Engineer: What surface does this nanobody cover on its target, a GHKL domain-containing protein from Bacteroidota?

The target sequence is MSLSDLLRYQLYDSARPEVLLTSDIHFLNDCLNLEKIRRDHFDFTISKEGQISGIQVPPFLFITFVENAIKHSLDPDHISYVQVYFHIIGSILIFTCINSKPVKEMRADNPGGLGLINVKRRLELLFGTKHELLINETEDLYTVKLTIKL

The starting nanobody is QVQLQESGGGLVQAGGSLRLSCAASGQTKNIELMGWFRQAPGKEREFVALIDWPRGSTYYADSVQGRFTISRDNAETTVYLQMNSLKPEDTAVYYCAAWANIGTTSGGLKEYWGQGTQVTVSS

Backbone model:
């Protein structure tokens, strides 16, 4: 799980109109593992349910949410985490990304940032009415739920 | 634990209608999704319809789009499938399913299934 593996994924698989969901999940796992190596007190999970193999999705659909979760979970003094869930129900893909929030509130960039705005626009172009993006924030947690009809 | 009980199946002529019901019981407060699948003899179980329980958003398989409608009753924790313009190829056992967040970690969903109800569409 090296940086060179992450770069190869971006260069090779991103040139296709769609990629295997399993390849995208491996890429996310590599990103989260790299962050776990870089940070003390950070942990993550990726959970997969349903018929995942053979599913194809546009590339880089989920990474912006995971990168956002990593960035906004940063807490040098307390345990932080990111939890990712993929669930396939028939032709419906449900992606959930949850991150802990720092105990001491930090001065943050704009909620959503430029990356999240671009992902929202891309989702609308790719899926239109076949997707639903929900963002819920509490004192302790930030949750993204993306539902896509494939 | 969530328990699901389907009802409303039966025999109907092509072009007819049926309404299936699925009542959920047990730990129903954490249900996030409910839906319907079906399995015809000799075939794999296939997706029919899904409803996002808290929000009410609905999703359908292409083969039933425009003919079937999924709906909910929050007070009774019951999901319905209104099946119109039925065709012989709709003949199957219809299964209710639910996904619930019943655990200490948020975001994870546990899957629950009913026992199924037979729908038979004659030509």
């Amino acid at each position: 799980m090296s940086l060179s593996d992450l770069l190869r994924y971006q260069l090779y698989d991103s040139a296709r109109p769609e990629v295997l969901l399993t390849s995208d999940i491996h890429f996310l796992n590599d990103c989260l593992n790299l962050e776990k190596i870089r940070r003390d007190h950070f942990d993550f999970t990726i959970s997969k349910e349903g018929q995942i193999s053979g599913i194809q999705v546009p590339p880089f659909l989920f990474i912006t949410f995971v990168e956002n979760a990593i960035k906004h979970s940063l807490d040098p003094d307390h345990i932080s985490y990111v939890q990712v869930y993929f669930h396939i129900i028939g032709s419906i893909l449900i992606f959930t990304c949850i991150n802990s929030k720092p105990v001491k509130e930090m001065r943050a960039d704009n909620p959503g940032g430029l990356g999240l705005i671009n992902v929202k626009r891309r989702l609308e172009l790719l899926f239109g009415t076949k997707h639903e993006l929900l963002i819920n924030e509490t004192e302790d947690l930030y949750t993204v739920k993306l539902t896509i009809k494939l | 634990q969530v328990q699901l009980q389907e009802s409303g199946g039966g025999l109907v002529q092509a072009g007819g209608s049926l309404r299936l019901s699925c009542a959920a019981s047990g730990q129903t407060k954490n249900i996030e999704l409910m839906g319907w699948f079906r399995q015809a003899p000799g075939k794999e179980r296939e997706f029919v319809a899904l409803i996002d329980w808290p929000r009410g958003s609905t999703y359908y398989a292409d083969s039933v789009q425009g003919r079937f409608t999924i709906s909910r009753d929050n007070a009774e924790t019951t999901v319905y499938l209104q099946m119109n313009s039925l065709k012989p190829e709709d003949t199957a056992v219809y299964y209710c399913a639910a996904w619930a967040n019943i655990g200490t970690t948020s975001g994870g969903l546990k899957e629950y299934w009913g026992q199924g109800t037979q729908v038979t569409v004659s030509s």

Analyst: It covers a face made mostly of beta strands. Target I89, I92 and I94 form a hydrophobic patch, flanked by Y85 and H87 and by the charged E132, K145 and K149. All structures and outcomes here are computed, with no measured affinity behind them. Numbering runs sequentially along each chain, without an antibody scheme, and each step modifies the best design so far, the parent.

Engineer: The first step is W99Y, T105L and G107A in CDR3. W99 hydrogen-bonds to target H87 and rests against it and I89. T105 grazes target Q83, and G107 grazes target Y85 and I98. What happens?

Analyst: The modelled interface deteriorates sharply, leaving no reliable pose. Losing the tryptophan's contacts may contribute, but the three substitutions cannot be separated.

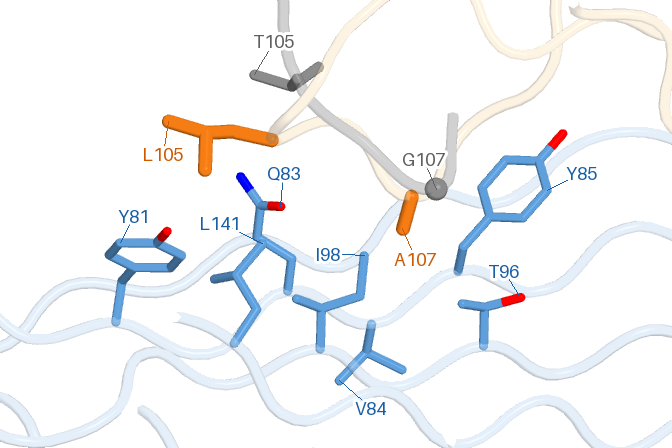
G107A and T105L near target Q83, Y85 and I98, with old side chains gray, new ones orange and target residues blue. Dashes in these pictures mark polar contacts in a single prediction; some don't hold up in repeat predictions, and the text doesn't count them.

Engineer: What about W99V with S106I? The backbone of S106 hydrogen-bonds to target Y85.

Analyst: This is expected to reduce affinity greatly. The nanobody cannot be placed with confidence, so there are no contacts to explain the loss.

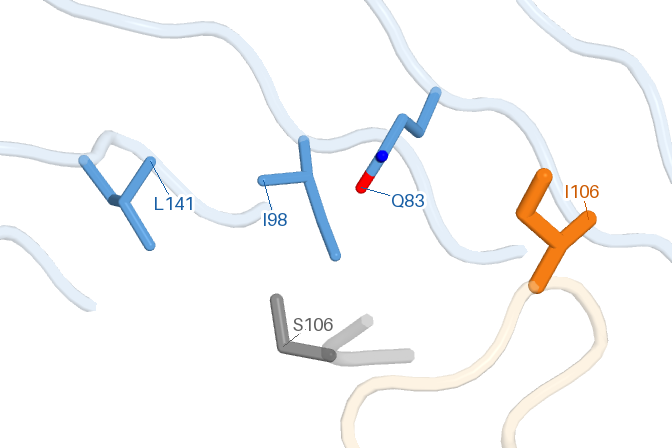
S106I overlaid on the parent's pose, near target Q83, I98 and L141.

Engineer: Next come L50S, G107F and G108I. L50 in CDR2 lies against target I89 and I92, while both glycines skim target Y85.

Analyst: The variant comes out behind in the prediction, its placement uncertain. Serine plausibly covers the hydrophobic patch poorly, and replacing two glycines may restrict CDR3.

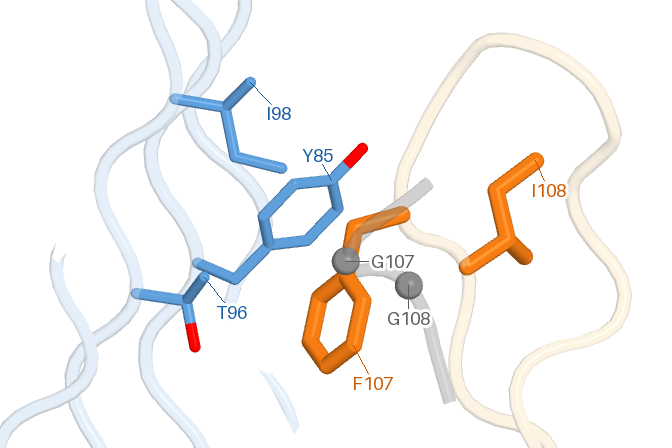
G107F and G108I overlaid on the parent's pose, near target Y85, T96 and I98.

Engineer: And L33Y with D52N? L33 in CDR1 contacts target I94. D52 in CDR2 forms a salt bridge with target K145 but sits near the like-charged target E132.

Analyst: The pair is predicted to be beneficial and makes the new parent. Y33 keeps the I94 contact and hydrogen-bonds to target T147. N52 only brushes target E132, and binder E32 now pairs with target K145. The neutral amide probably relieves repulsion while another acid supplies the salt bridge, though neither substitution is tested alone.

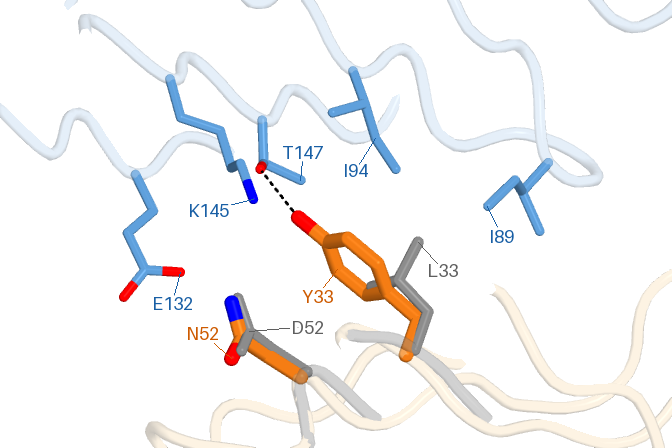
L33Y and D52N among target I94, E132, K145 and T147.

Engineer: From that parent, what do Y33S, R55I and G107R do? R55 in CDR2 forms a salt bridge with target E132 and leans on target L134.

Analyst: This is expected to be a much weaker binder. The pose shifts, and although R107 gains contacts with target Q83 and Y85, S33 scarcely reaches the hydrophobic patch and I55 retains only target L134. Binder E32 loses its salt bridge, and binder Y59 its hydrogen bond to target E132. The gains apparently cannot offset these losses.

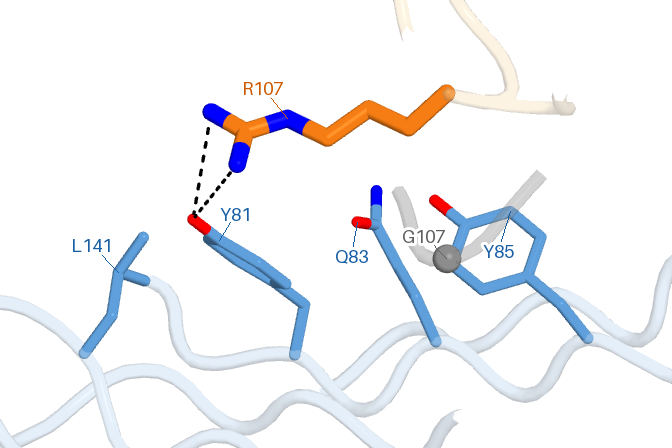
G107R near target Q83 and Y85, with the parent overlaid on the new pose.

Engineer: Suppose two of those positions become Y33F and R55Y instead?

Analyst: That is predicted to be neutral, so the parent stays. F33 still contacts target I94, and Y55 target L134. The hydrogen bond to target T147 and the salt bridge to target E132 both disappear, suggesting they are dispensable when aromatic rings maintain the packing.

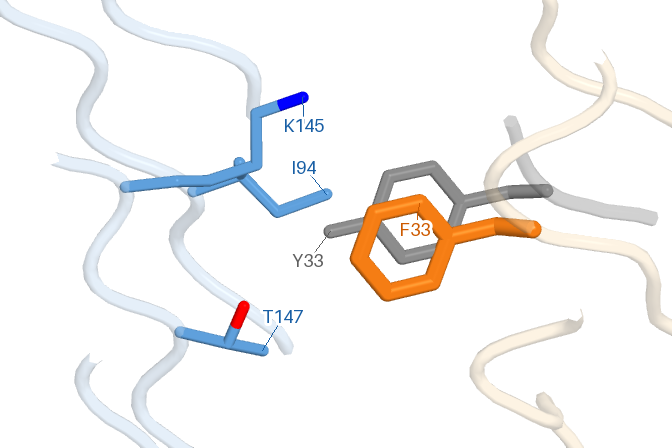
Y33F beside target I94, K145 and T147.

Engineer: How about N52K and S106F? N52 lightly touches target E132, and in this parent S106 just skims target Q83, Y85 and I98.

Analyst: The variant falls far behind in the prediction, without a dependable pose. Lysine might suit target E132, but it could also repel target K145, and the phenylalanine's share is unknown.

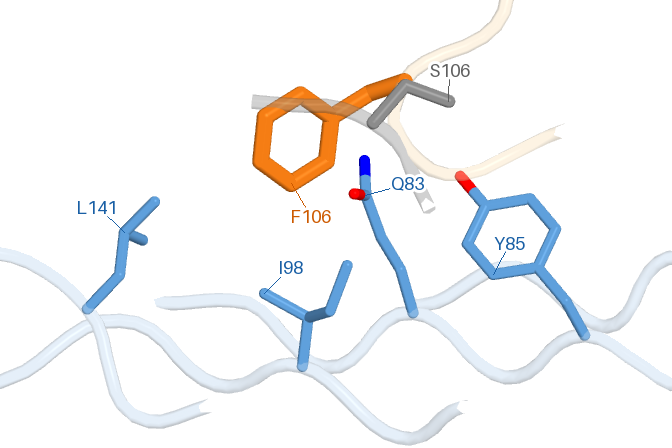
S106F near target Q83, Y85 and I98.

Engineer: Now take E32R, Y33D and N52K, at the positions facing target K145, I94 and E132, respectively.

Analyst: Together they are predicted to be strongly deleterious, and no clear binding arrangement emerges. Arginine probably turns attraction to target K145 into repulsion, while aspartate brings a charge to a hydrophobic surface.

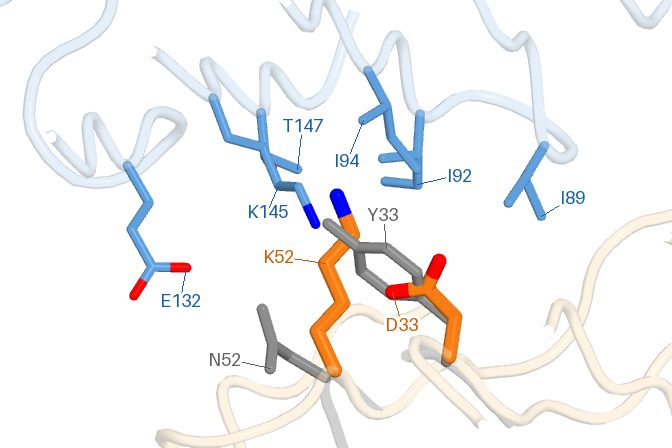
Y33D and N52K overlaid on the parent's pose, near target I94, E132 and K145.

Engineer: What of R55K with Y59L? Both CDR2 residues engage target E132, and Y59 also lies against target I92 and T147.

Analyst: A large drop in affinity is expected, and the pose is unresolved. Since R55 was replaceable earlier, suspicion falls on Y59L, which removes both a ring and a hydroxyl, but that is an inference.

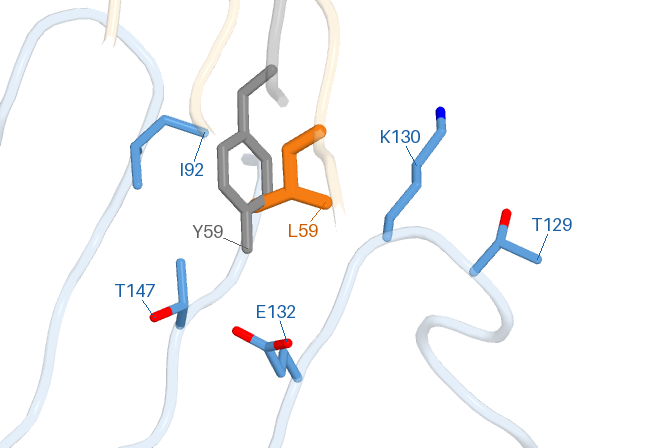
Y59L near target I92, E132 and T147.

Engineer: Back in CDR3, what about S106L and G107K? Both old residues make only glancing contacts around target Y85 and I98.

Analyst: The modelled interface deteriorates. L106 and K107 still only graze the target, and binder Y33 loses its hydrogen bond to target T147. The added bulk seems to buy no useful packing.

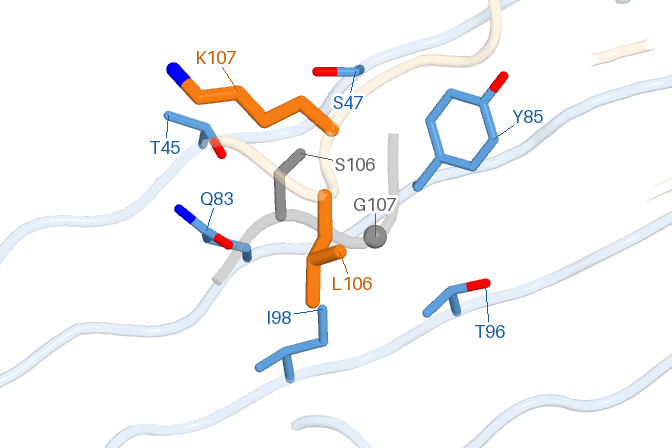
S106L and G107K near target Q83, Y85 and I98.

Engineer: And S106T and G107N at those same positions, together with Y33F beside target I94 and T147?

Analyst: This is expected to be a weaker binder. N107 hydrogen-bonds to target Q83 and meets Y85, but T106 has no persistent contact, and F33 keeps only target I94. A new hydrogen bond may not repay changes in the loop's shape.

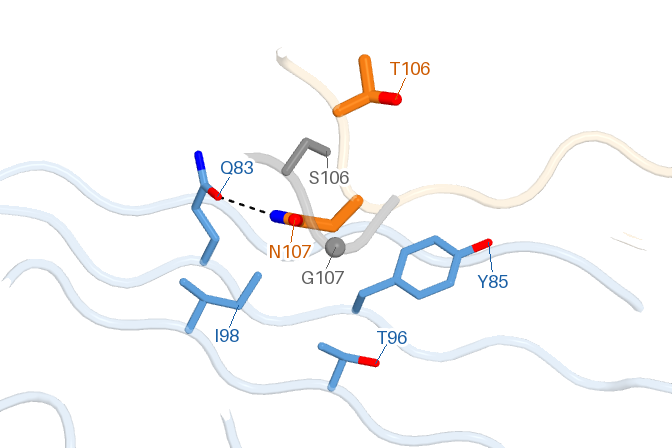
G107N and S106T near target Q83, Y85 and T96.

Engineer: Next are L50V, T104K and G107L. L50 covers target I89 and I92, T104 in CDR3 has no stable partner, and G107 skims the strands around target Y85.

Analyst: The combination is predicted to be deleterious. L107 settles against target Q83, Y85 and I98, and binder Y33 reaches target I89. However, K104 finds no partner and V50 hardly reaches target I92. Shortening residue 50 may cost more than the added packing returns.

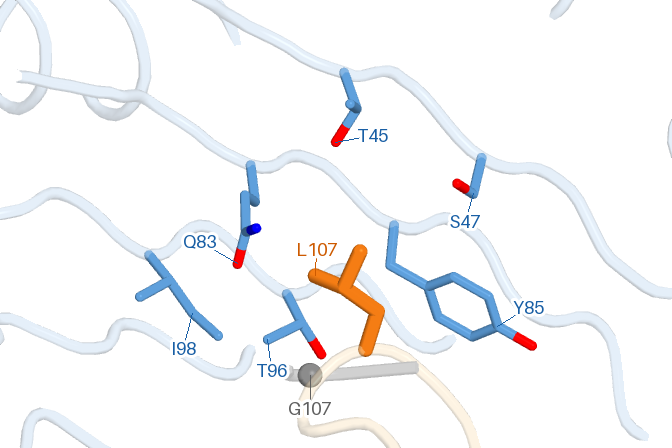
G107L beside target Q83, Y85 and I98.

Engineer: What happens with W99F and T105E? Here W99 rests on target I89, and T105 brushes target Q83.

Analyst: The design comes out far behind in the prediction and has no trustworthy pose. The smaller ring, the new charge or both could be responsible.

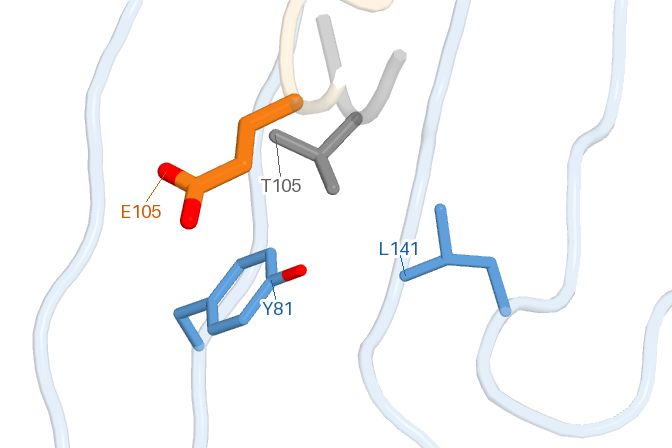
T105E near target Y81 and L141.

Engineer: Consider R55V and S106Y, replacing the arginine at target E132 and L134 and the serine near target Y85.

Analyst: They are expected to reduce affinity. Y106 makes a backbone hydrogen bond to target Y85 and contacts target I98 and T143, but V55 is only marginally in touch with its partners. Unlike the earlier tyrosine, valine may be too short to cover target L134.

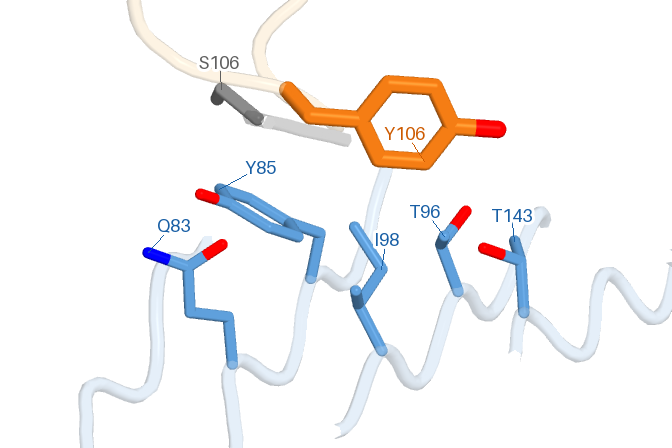
S106Y among target Y85, I98 and T143.

Engineer: What about two CDR3 prolines, G103P and S106P? G103 has no lasting target contact, and S106 only light ones.

Analyst: The modelled interface improves, and both prolines join the parent. The contacts do not explain it, since P103 remains unengaged and P106 still grazes target Q83, Y85 and I98. Proline restricts the backbone, so the pair may hold the loop in a suitable shape.

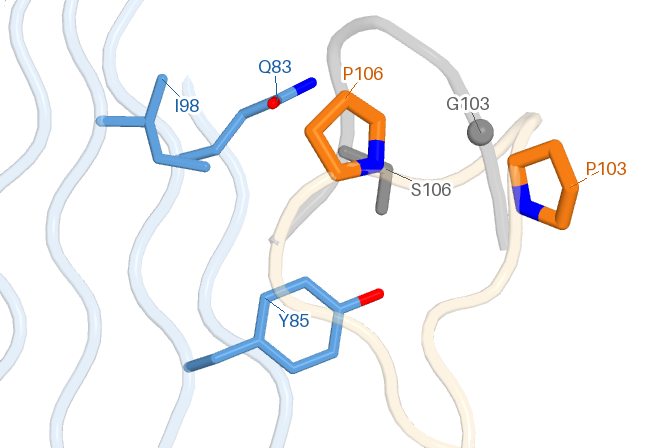
S106P and G103P with target Q83, Y85 and I98.

Engineer: On that parent, how do L50Q and Y59L fare? Both old residues sit against target I92.

Analyst: They are predicted to be highly deleterious, with no convincing placement. A polar amide at 50 and a missing ring at 59 plausibly undermine coverage of the hydrophobic patch.

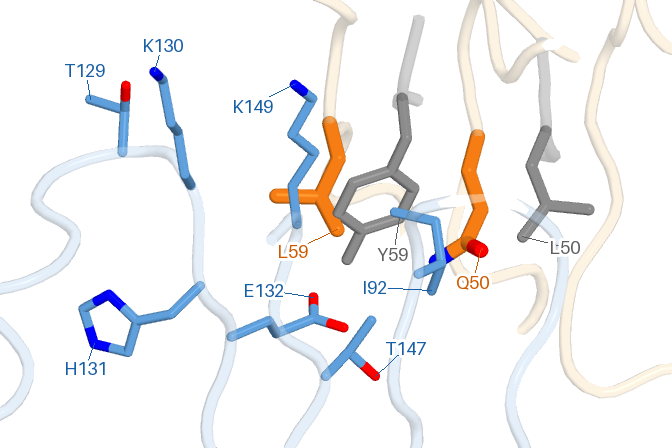
Y59L and L50Q near target I92, E132 and T147.

Engineer: And Y59R with G107N? Y59 still contacts target I92, E132 and T147, while G107 brushes target Y85, T96 and I98.

Analyst: This is expected to be a far weaker binder, again lacking a credible pose. Arginine could in principle pair with target E132, but may not reproduce tyrosine's packing. G107N could also contribute.

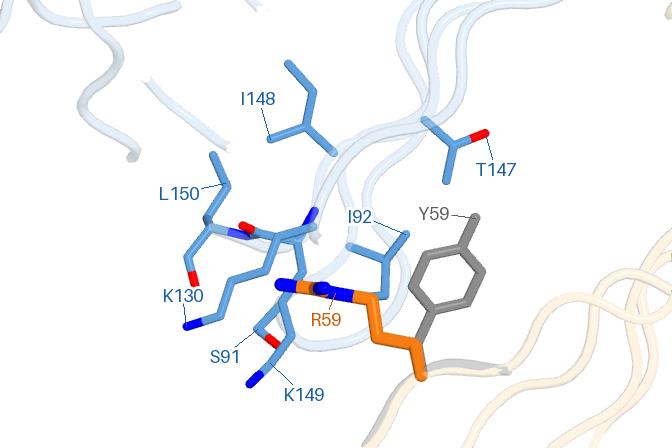
Y59R overlaid on the parent's pose, near target I92, K130 and T147.

Engineer: What about W99L, T105Q and G108R? In this parent W99 hydrogen-bonds to target H87 and contacts it and I89. T105 rests on target Y85, which G108 only grazes.

Analyst: They are expected to enhance affinity greatly, and all are kept. L99 retains target I89, Q105 brushes target Y85, and R108 lies against that ring while forming a salt bridge with target E49. Binder N52 gains a hydrogen bond to target E132, and binder D62 a salt bridge to target K130. Binder F47 picks up target K149, though it and binder F37 lose target G90, and binder L50 loses target I89. The arginine is an attractive explanation, but no variant isolates it.

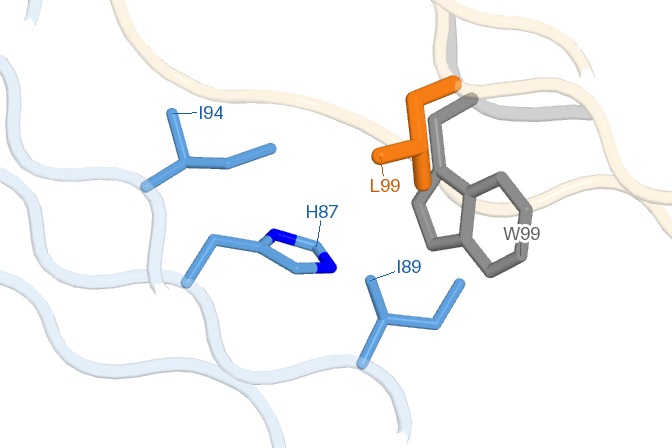
W99L beside target H87, I89 and I94.

Engineer: Which design is best overall?

Analyst: That one, which comes out far ahead of the start in the prediction and has a confidently modelled interface. It carries L33Y, D52N, W99L, G103P, T105Q, S106P and G108R.

Its sequence is QVQLQESGGGLVQAGGSLRLSCAASGQTKNIEYMGWFRQAPGKEREFVALINWPRGSTYYADSVQGRFTISRDNAETTVYLQMNSLKPEDTAVYYCAALANIPTQPGRLKEYWGQGTQVTVSS

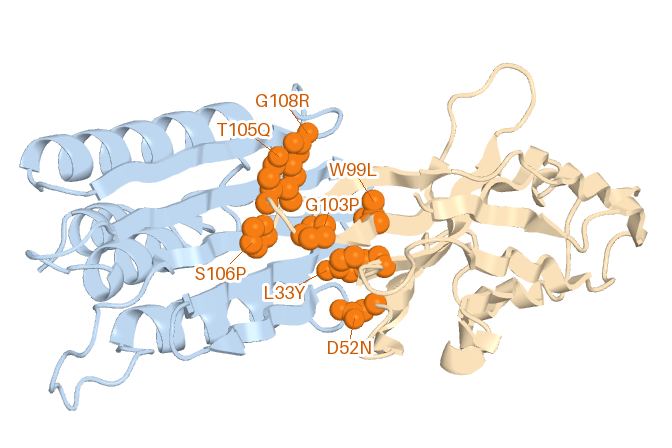
The final complex, with the target pale blue, the binder pale orange and side chains that differ from the start as orange spheres.

Engineer: So what does this target want from a binder?

Analyst: The predictions favor hydrophobic cover for target I89, I92 and I94: an aromatic at binder 33, leucine at 50 and tyrosine at 59, supported by L99, L109 and framework F37, F47 and W113. Around that patch they favor matched polar groups, with binder E32 at target K145, a neutral N52 joining S57 and Y59 at target E132, D62 at target K130 and K149, and R108 at target E49. Binder 55 seems to need enough reach for target L134, with its charge optional. In CDR3 they favor prolines at 103 and 106 and glycine at 107.

They argue against shrinking residues 33 or 50, replacing Y59, or putting positive charge near target K145. Every variant replacing G107 falls behind, even those adding contacts, and position 99 follows no simple size rule. Because the substitutions come in groups, these preferences are best supported as combinations.